Fitting a minibinder to a PepSY domain

On this PepSY domain-containing protein from Chloroflexota, the binding site mixes greasy side chains with charged and polar ones across strands and a loop. A binder has to cover the greasy parts without stranding polar groups that would otherwise bond to water.

The target sequence: MSLKSNKIRSISKKVYKKFPDLKNVTPTIVEQSLPNVDNSKDTNPTSHYQITYKSIAQLPDGNTMNKIVKVLANSNGKIIKMSLSK

The starting design, a helical minibinder of 83 residues: MSERERILLRVVRYLRRYFEFMGMTPGERAILDRFEREVREGKMRDPRDWRRYFRELERESPDEAEVIRLFERALEEELRRLQ

Here is the predicted structure of the unmutated complex.
Amino acid sequence: MSLKSNKIRSISKKVYKKFPDLKNVTPTIVEQSLPNVDNSKDTNPTSHYQITYKSIAQLPDGNTMNKIVKVLANSNGKIIKMSLSK
Amino acid sequence: MSERERILLRVVRYLRRYFEFMGMTPGERAILDRFEREVREGKMRDPRDWRRYFRELERESPDEAEVIRLFERALEEELRRLQ
């Protein structure tokens, strides 16, 4: 099941509160299924989402700075891990 | 290949993709490569055989310990359903 847009907005609101510079950034989202699907009867599906917020800032000297926040979340919109990456 | 080994390999692949997402270190890669190789060699006969690798990953990457334990729990739940 894909991550619903209201869950993306909820996750993003928390990310933007901690990192206001990302407020206008559209995240990249990659779905990852946990390894319980191929060999069992259907159970409640469990999926994780790898979500990347990337901002490129123009510095006064003309150089750029990247800010990358990486989020692991579940299908209910709970953030499992949030990390500032390089 | 046994069903246990298929499940173990899927979890190793998921771990690899997660660490690649976060920025995999050479130490993490070496642990995962050895874990995968030993699964394929049929060396995973009891829970201590694979639990060791999760402990190695935690020691290598302490700030990822919560996620590593999440994957271990998911693995063991899946293996329990086979019994």

All structures and binding outcomes here are computed predictions, with no assay behind them. Each variant is compared with the parent sequence, the best design up to that point, and mutations are always in the binder.

Does binding get worse or better with the R17I variant? Prediction: better, most likely. In helix 1, R17 only grazes target Q32 and Q50, whereas isoleucine rests against Q32 and L34, plausibly giving that leucine a better nonpolar partner. The binder also shifts, gaining and losing contacts elsewhere, so the benefit may not be purely local. R17I joins the parent sequence.

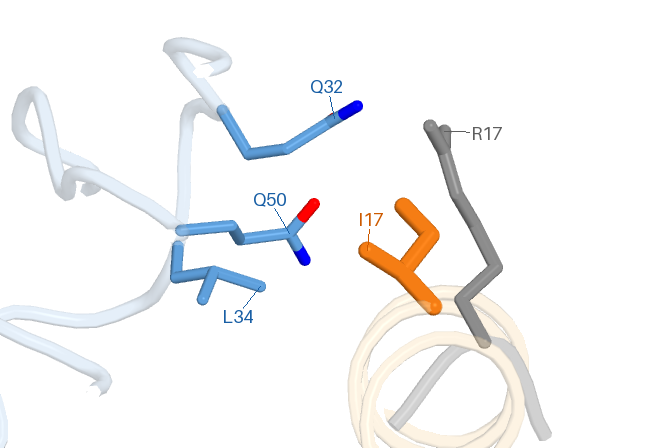
R17I, with the old side chain in gray, the new one in orange, and target Q32, L34 and Q50 in blue. Here and below, any dashes link polar atoms that lie close in one sampled model; the text counts only contacts that most of the models share.

What does Y14R do to binding? Prediction: it impairs binding. Y14, in helix 1, lies against target L34, P35 and P45, and with arginine the binder has no reliable placement. Aromatic rings stack well on prolines, a fit that a flexible, charged chain probably cannot reproduce.

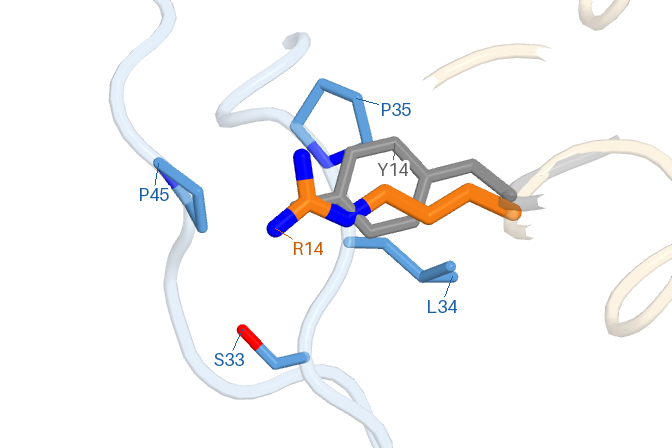
Y14R beside target S33, L34, P35 and P45.

Is F21K predicted to strengthen or weaken binding? Prediction: it weakens it greatly. F21, further along helix 1, touches target Q50, K70 and V71 and makes a backbone hydrogen bond to K70. Lysine leaves the pose uncertain, perhaps because it removes the ring and brings positive charge toward a target lysine.

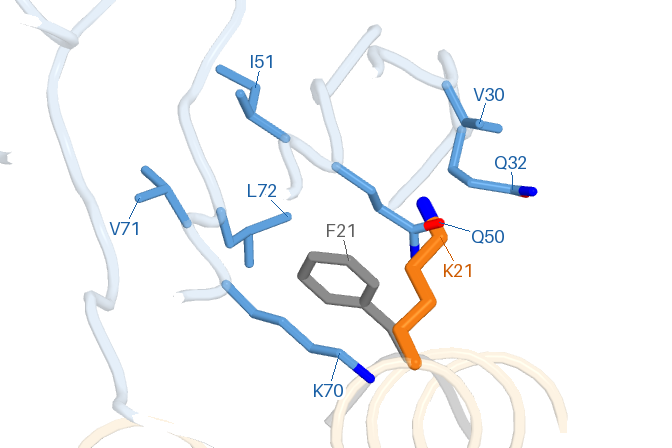
F21K laid onto the parent's pose, near target Q50, K70 and V71.

Does binding get worse or better with F21N plus D63E? Prediction: far worse, most likely. Small, polar asparagine replaces the ring, while loop residue D63, which has a backbone hydrogen bond to target K81, grows by one carbon. No dependable complex emerges. Losing the ring is the likelier cause, though the two mutations are not separated.

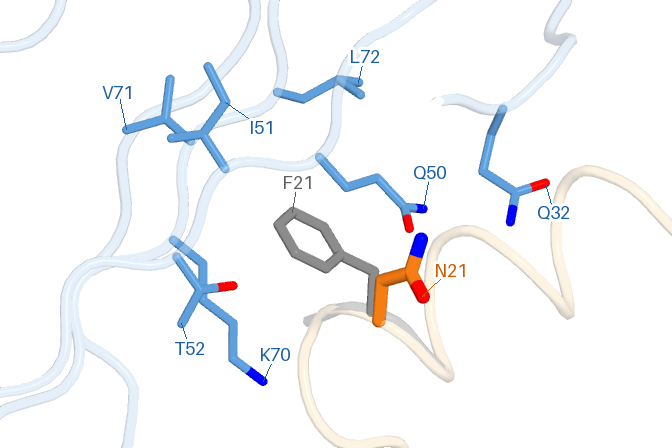
F21N laid onto the parent's pose, near target Q50, K70 and V71.

What does E64Y do to binding? Prediction: it impairs binding severely. E64, in a binder loop, forms a salt bridge with target K81. Tyrosine is bulkier and has no negative charge to offer, which may be why the binder finds no settled position.

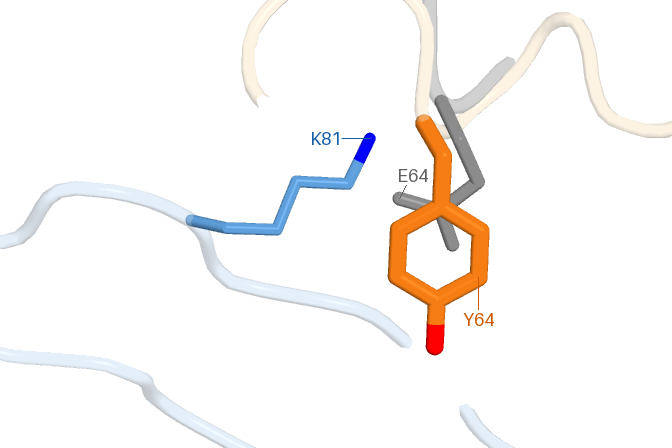
E64Y laid onto the parent's pose, beside target K81.

Is Y14K expected to strengthen or weaken binding? Prediction: it weakens it. Tyrosine's contacts with target L34, P35 and P45 give way to an uncertain pose. Like arginine, lysine seems a poor match for this nonpolar patch.

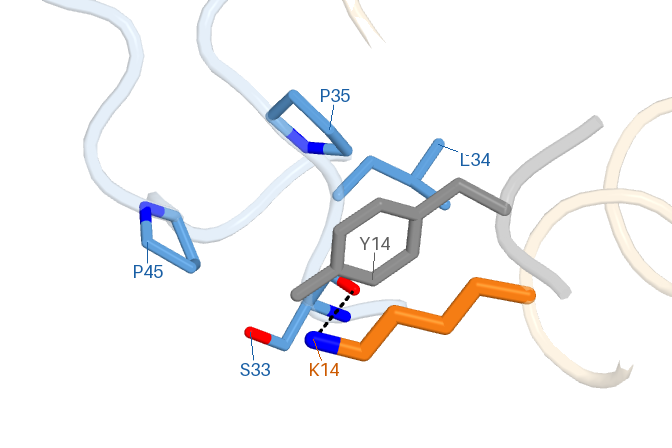
Y14K with target S33, L34, P35 and P45.

Does binding get worse or better with F21M? Prediction: much worse, most likely. Methionine keeps the position hydrophobic, yet no convincing arrangement replaces the one against target Q50, K70 and V71. This suggests that the ring's flat, rigid shape matters as well as its greasiness.

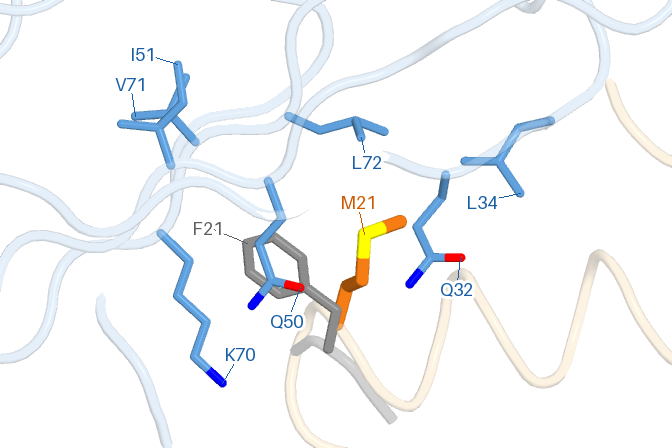
F21M among target Q50, K70, V71 and L72.

What do L70E and R73E together do to binding? Prediction: they impair it severely. In helix 4, L70 meets target V37 and R73 skims target S40. With two glutamates, the binder cannot be placed reliably. Putting a charge against valine could be costly, but so could the charge reversal at position 73.

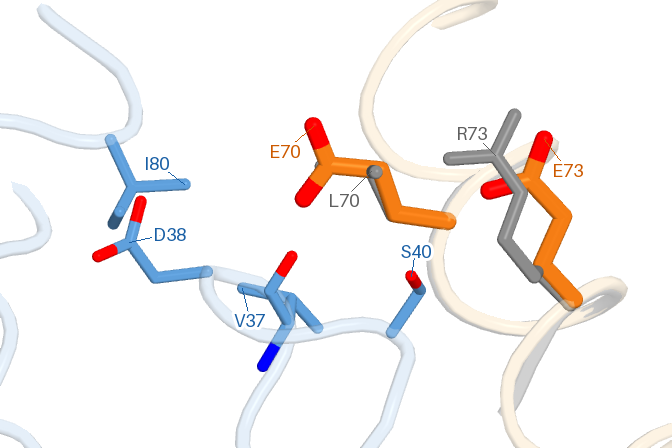
L70E and R73E laid onto the parent's pose, near target V37, D38 and S40.

Is M22T predicted to strengthen or weaken binding? Prediction: it weakens it. M22, in helix 1, leans on target K81, and threonine leaves the pose in doubt. Its short, branched side chain may fail to reach the lysine, and is generally less comfortable in a helix.

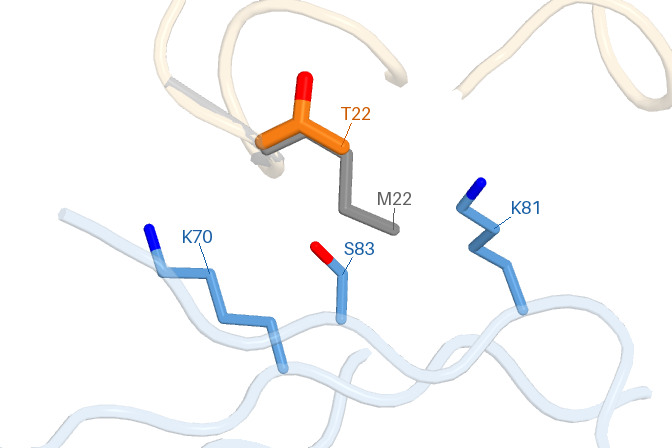
M22T laid onto the parent's pose, near target K70, K81 and S83.

Does binding get worse or better with R73Q? Prediction: worse, most likely. Arginine only brushes target S40, and glutamine makes no lasting contact. So small a difference does not readily explain the result.

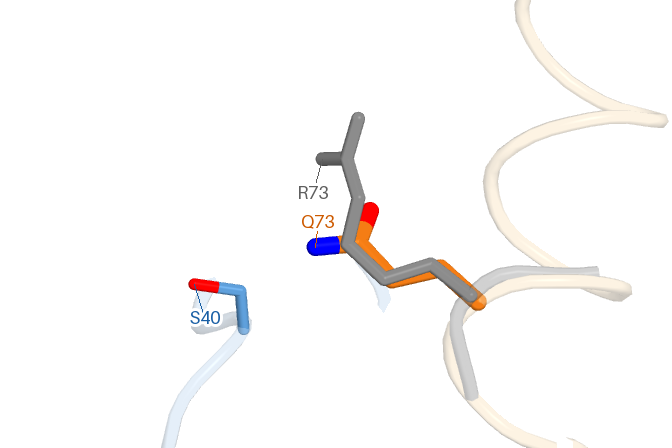
R73Q near target S40.

What does M22F do to binding? Prediction: it enhances binding greatly. Where methionine meets only target K81, phenylalanine reaches K70, L72, K81 and S83. Lysines have long hydrocarbon stems, which together with the leucine probably make a good bed for a ring. A few contacts disappear elsewhere, including binder D63's backbone hydrogen bond to target K81. M22F is carried forward.

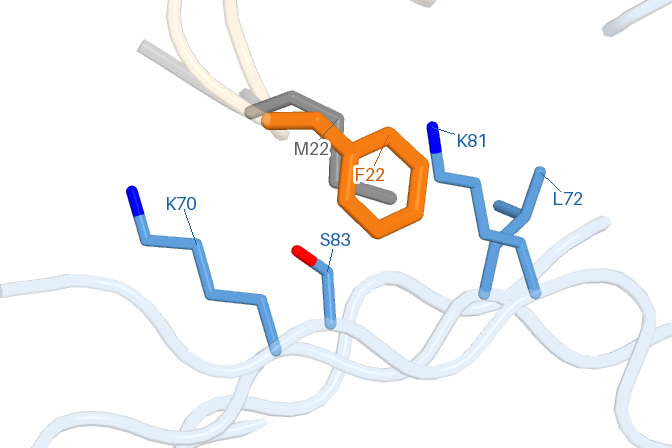
M22F among target K70, L72, K81 and S83.

Is Y14D expected to strengthen or weaken binding? Prediction: it weakens it. Aspartate still touches target L34 and P35 but loses P45. It appears too short to span the patch, and sets a charge against nonpolar surface.

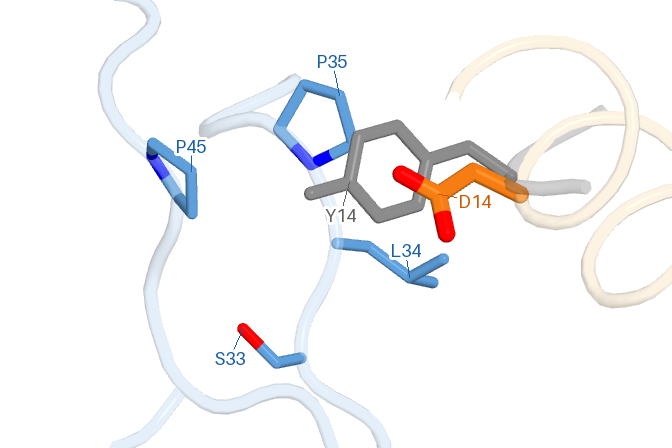
Y14D beside target S33, L34, P35 and P45.

Does binding get worse or better with E64Q? Prediction: worse, most likely. Glutamine stays against target K81 but cannot form the salt bridge. Binder D63 takes up a salt bridge with that lysine, and F21 gains a contact with target I51, apparently without making up the loss. Since glutamine is about the size of glutamate, this points to the charge at position 64.

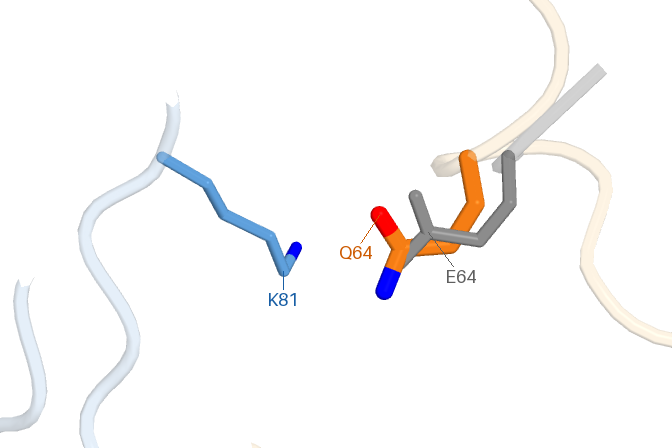
E64Q next to target K81.

What do Y18W and A74S together do to binding? Prediction: they enhance it. In helix 1, tryptophan sits on target L72 as tyrosine does, possibly covering it more fully. In helix 4, serine keeps alanine's contact with target P35 but loses T43, which instead meets binder L70 and hydrogen-bonds with binder E77. Neither mutation can be credited alone, and both enter the parent sequence.

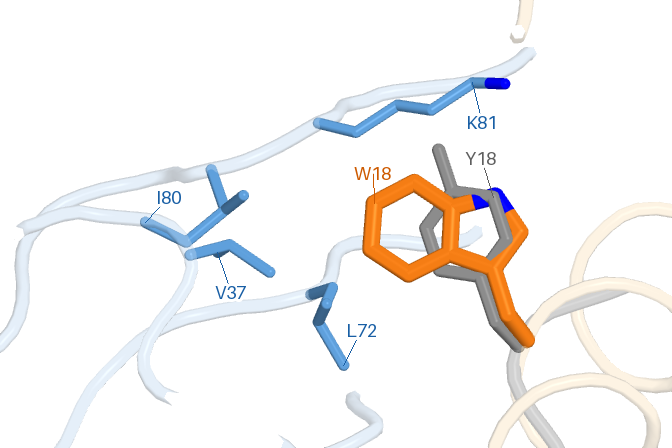
Y18W with target V37, L72, I80 and K81.

Is Y14F plus F22V predicted to strengthen or weaken binding? Prediction: the pair weakens it greatly, leaving no trustworthy pose. Y14, which in the parent covers target S33, L34, P35 and P45, loses only its hydroxyl. Position 22 loses the whole ring that meets target K70, L72, K81 and S83. That looks like the larger injury, but the hydroxyl may also matter.

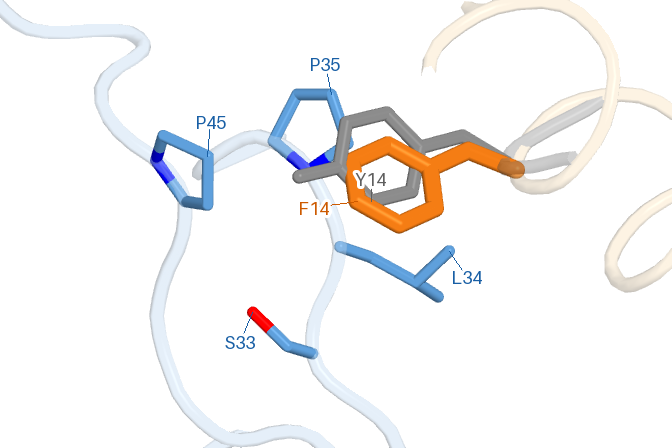
Y14F laid onto the parent's pose, near target S33, L34, P35 and P45.

Does binding get worse or better with E66R? Prediction: most likely neither. E66, in helix 4, has no consistent target partner, while arginine hydrogen-bonds to the backbone of target V37. The new bond may only repay the cost of displacing water and ordering a long side chain. The parent sequence stays as it is.

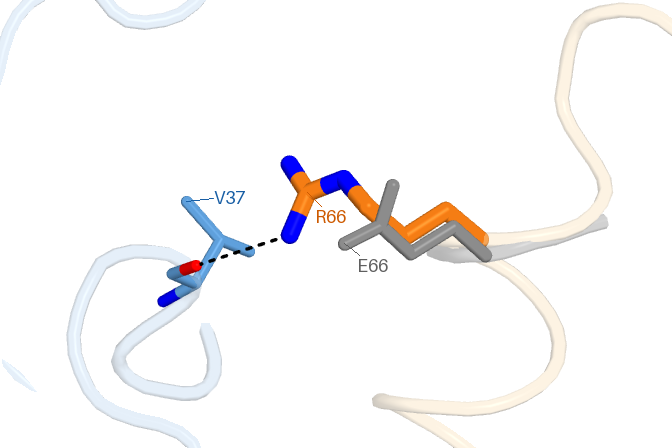
E66R near target V37.

What does Y14T do to binding? Prediction: it impairs binding severely. Threonine makes only glancing contact with target S33, L34 and P35, and none with P45, so it probably leaves much of the patch uncovered. Helix 4 picks up contacts with target S40 and T43, while binder F71 comes off target V37.

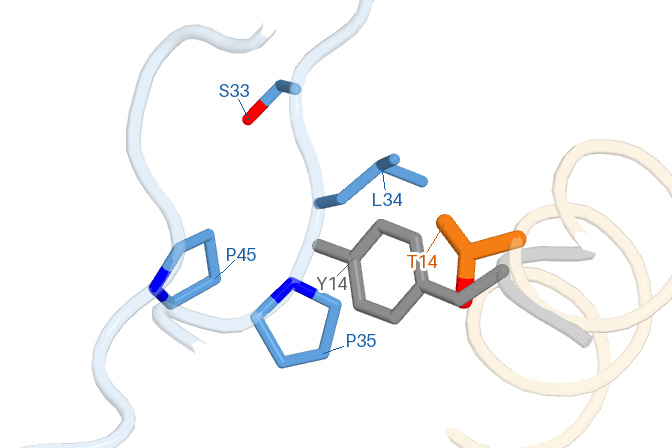
Y14T with target S33, L34, P35 and P45.

Is E66R plus R81K expected to strengthen or weaken binding? Prediction: neither; it stays about the same. R66 again bonds to the backbone of target V37, and binder R73 to that of target S40. Further along helix 4, lysine trades R81's hydrogen bond with target N44 for a faint touch. These changes may cancel or may each count for little, and neither mutation is kept.

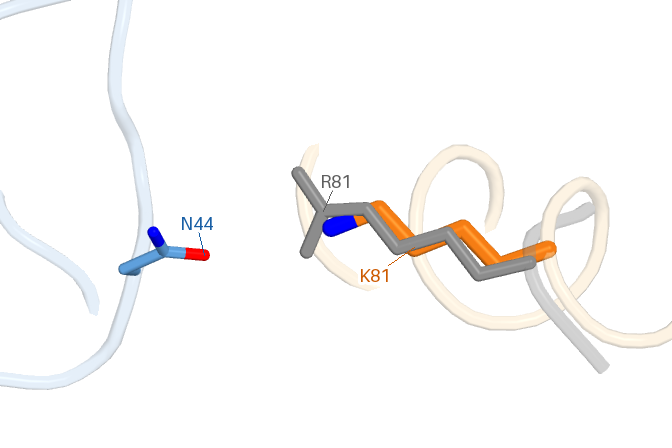
Binder mutation R81K beside target N44.

Does binding get worse or better with I17W plus F71E? Prediction: far worse, most likely. I17 fits against target Q32 and L34, and F71, in helix 4, covers target P35 and V37. The variant has no well-defined pose. Tryptophan may be too bulky, glutamate may be too polar for its neighbors, or both.

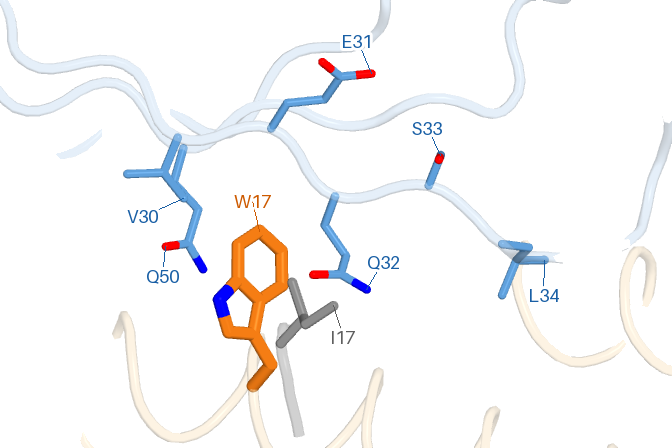
I17W among target Q32, S33, L34 and Q50.

The best design overall carries R17I, Y18W, M22F and A74S. Its interface is modelled with confidence, and it is predicted to bind far better than the starting design.

Its sequence: MSERERILLRVVRYLRIWFEFFGMTPGERAILDRFEREVREGKMRDPRDWRRYFRELERESPDEAEVIRLFERSLEEELRRLQ

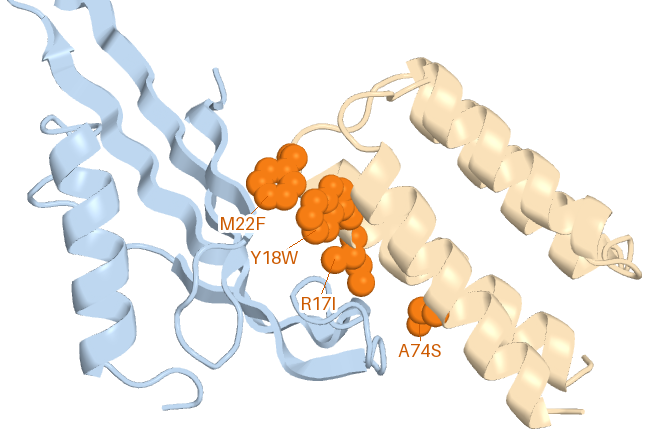
The final complex, with the target in pale blue, the binder in pale orange, and side chains that differ from the start as orange spheres.

The predictions favor a binder whose first helix presents a largely aromatic face: Y14 over target L34, P35 and P45, F21 against target Q50, K70 and V71, and F22 among target K70, L72, K81 and S83. Beside these, they favor a compact hydrophobic residue such as isoleucine at 17, and W18 on target L72, at least when paired with S74. Position 64 does best with a negative charge for target K81. On helix 4, nonpolar L70 and F71 appear to suit the surface around target V37, though the evidence comes from double mutations, and arginine is preferred to glutamine at 73.

The changes to avoid are replacing the rings at 14, 21 or 22 with small, flexible or charged side chains, and neutralizing E64. Extra hydrogen bonds to the target's loop backbone bring no predicted gain in the variants tried.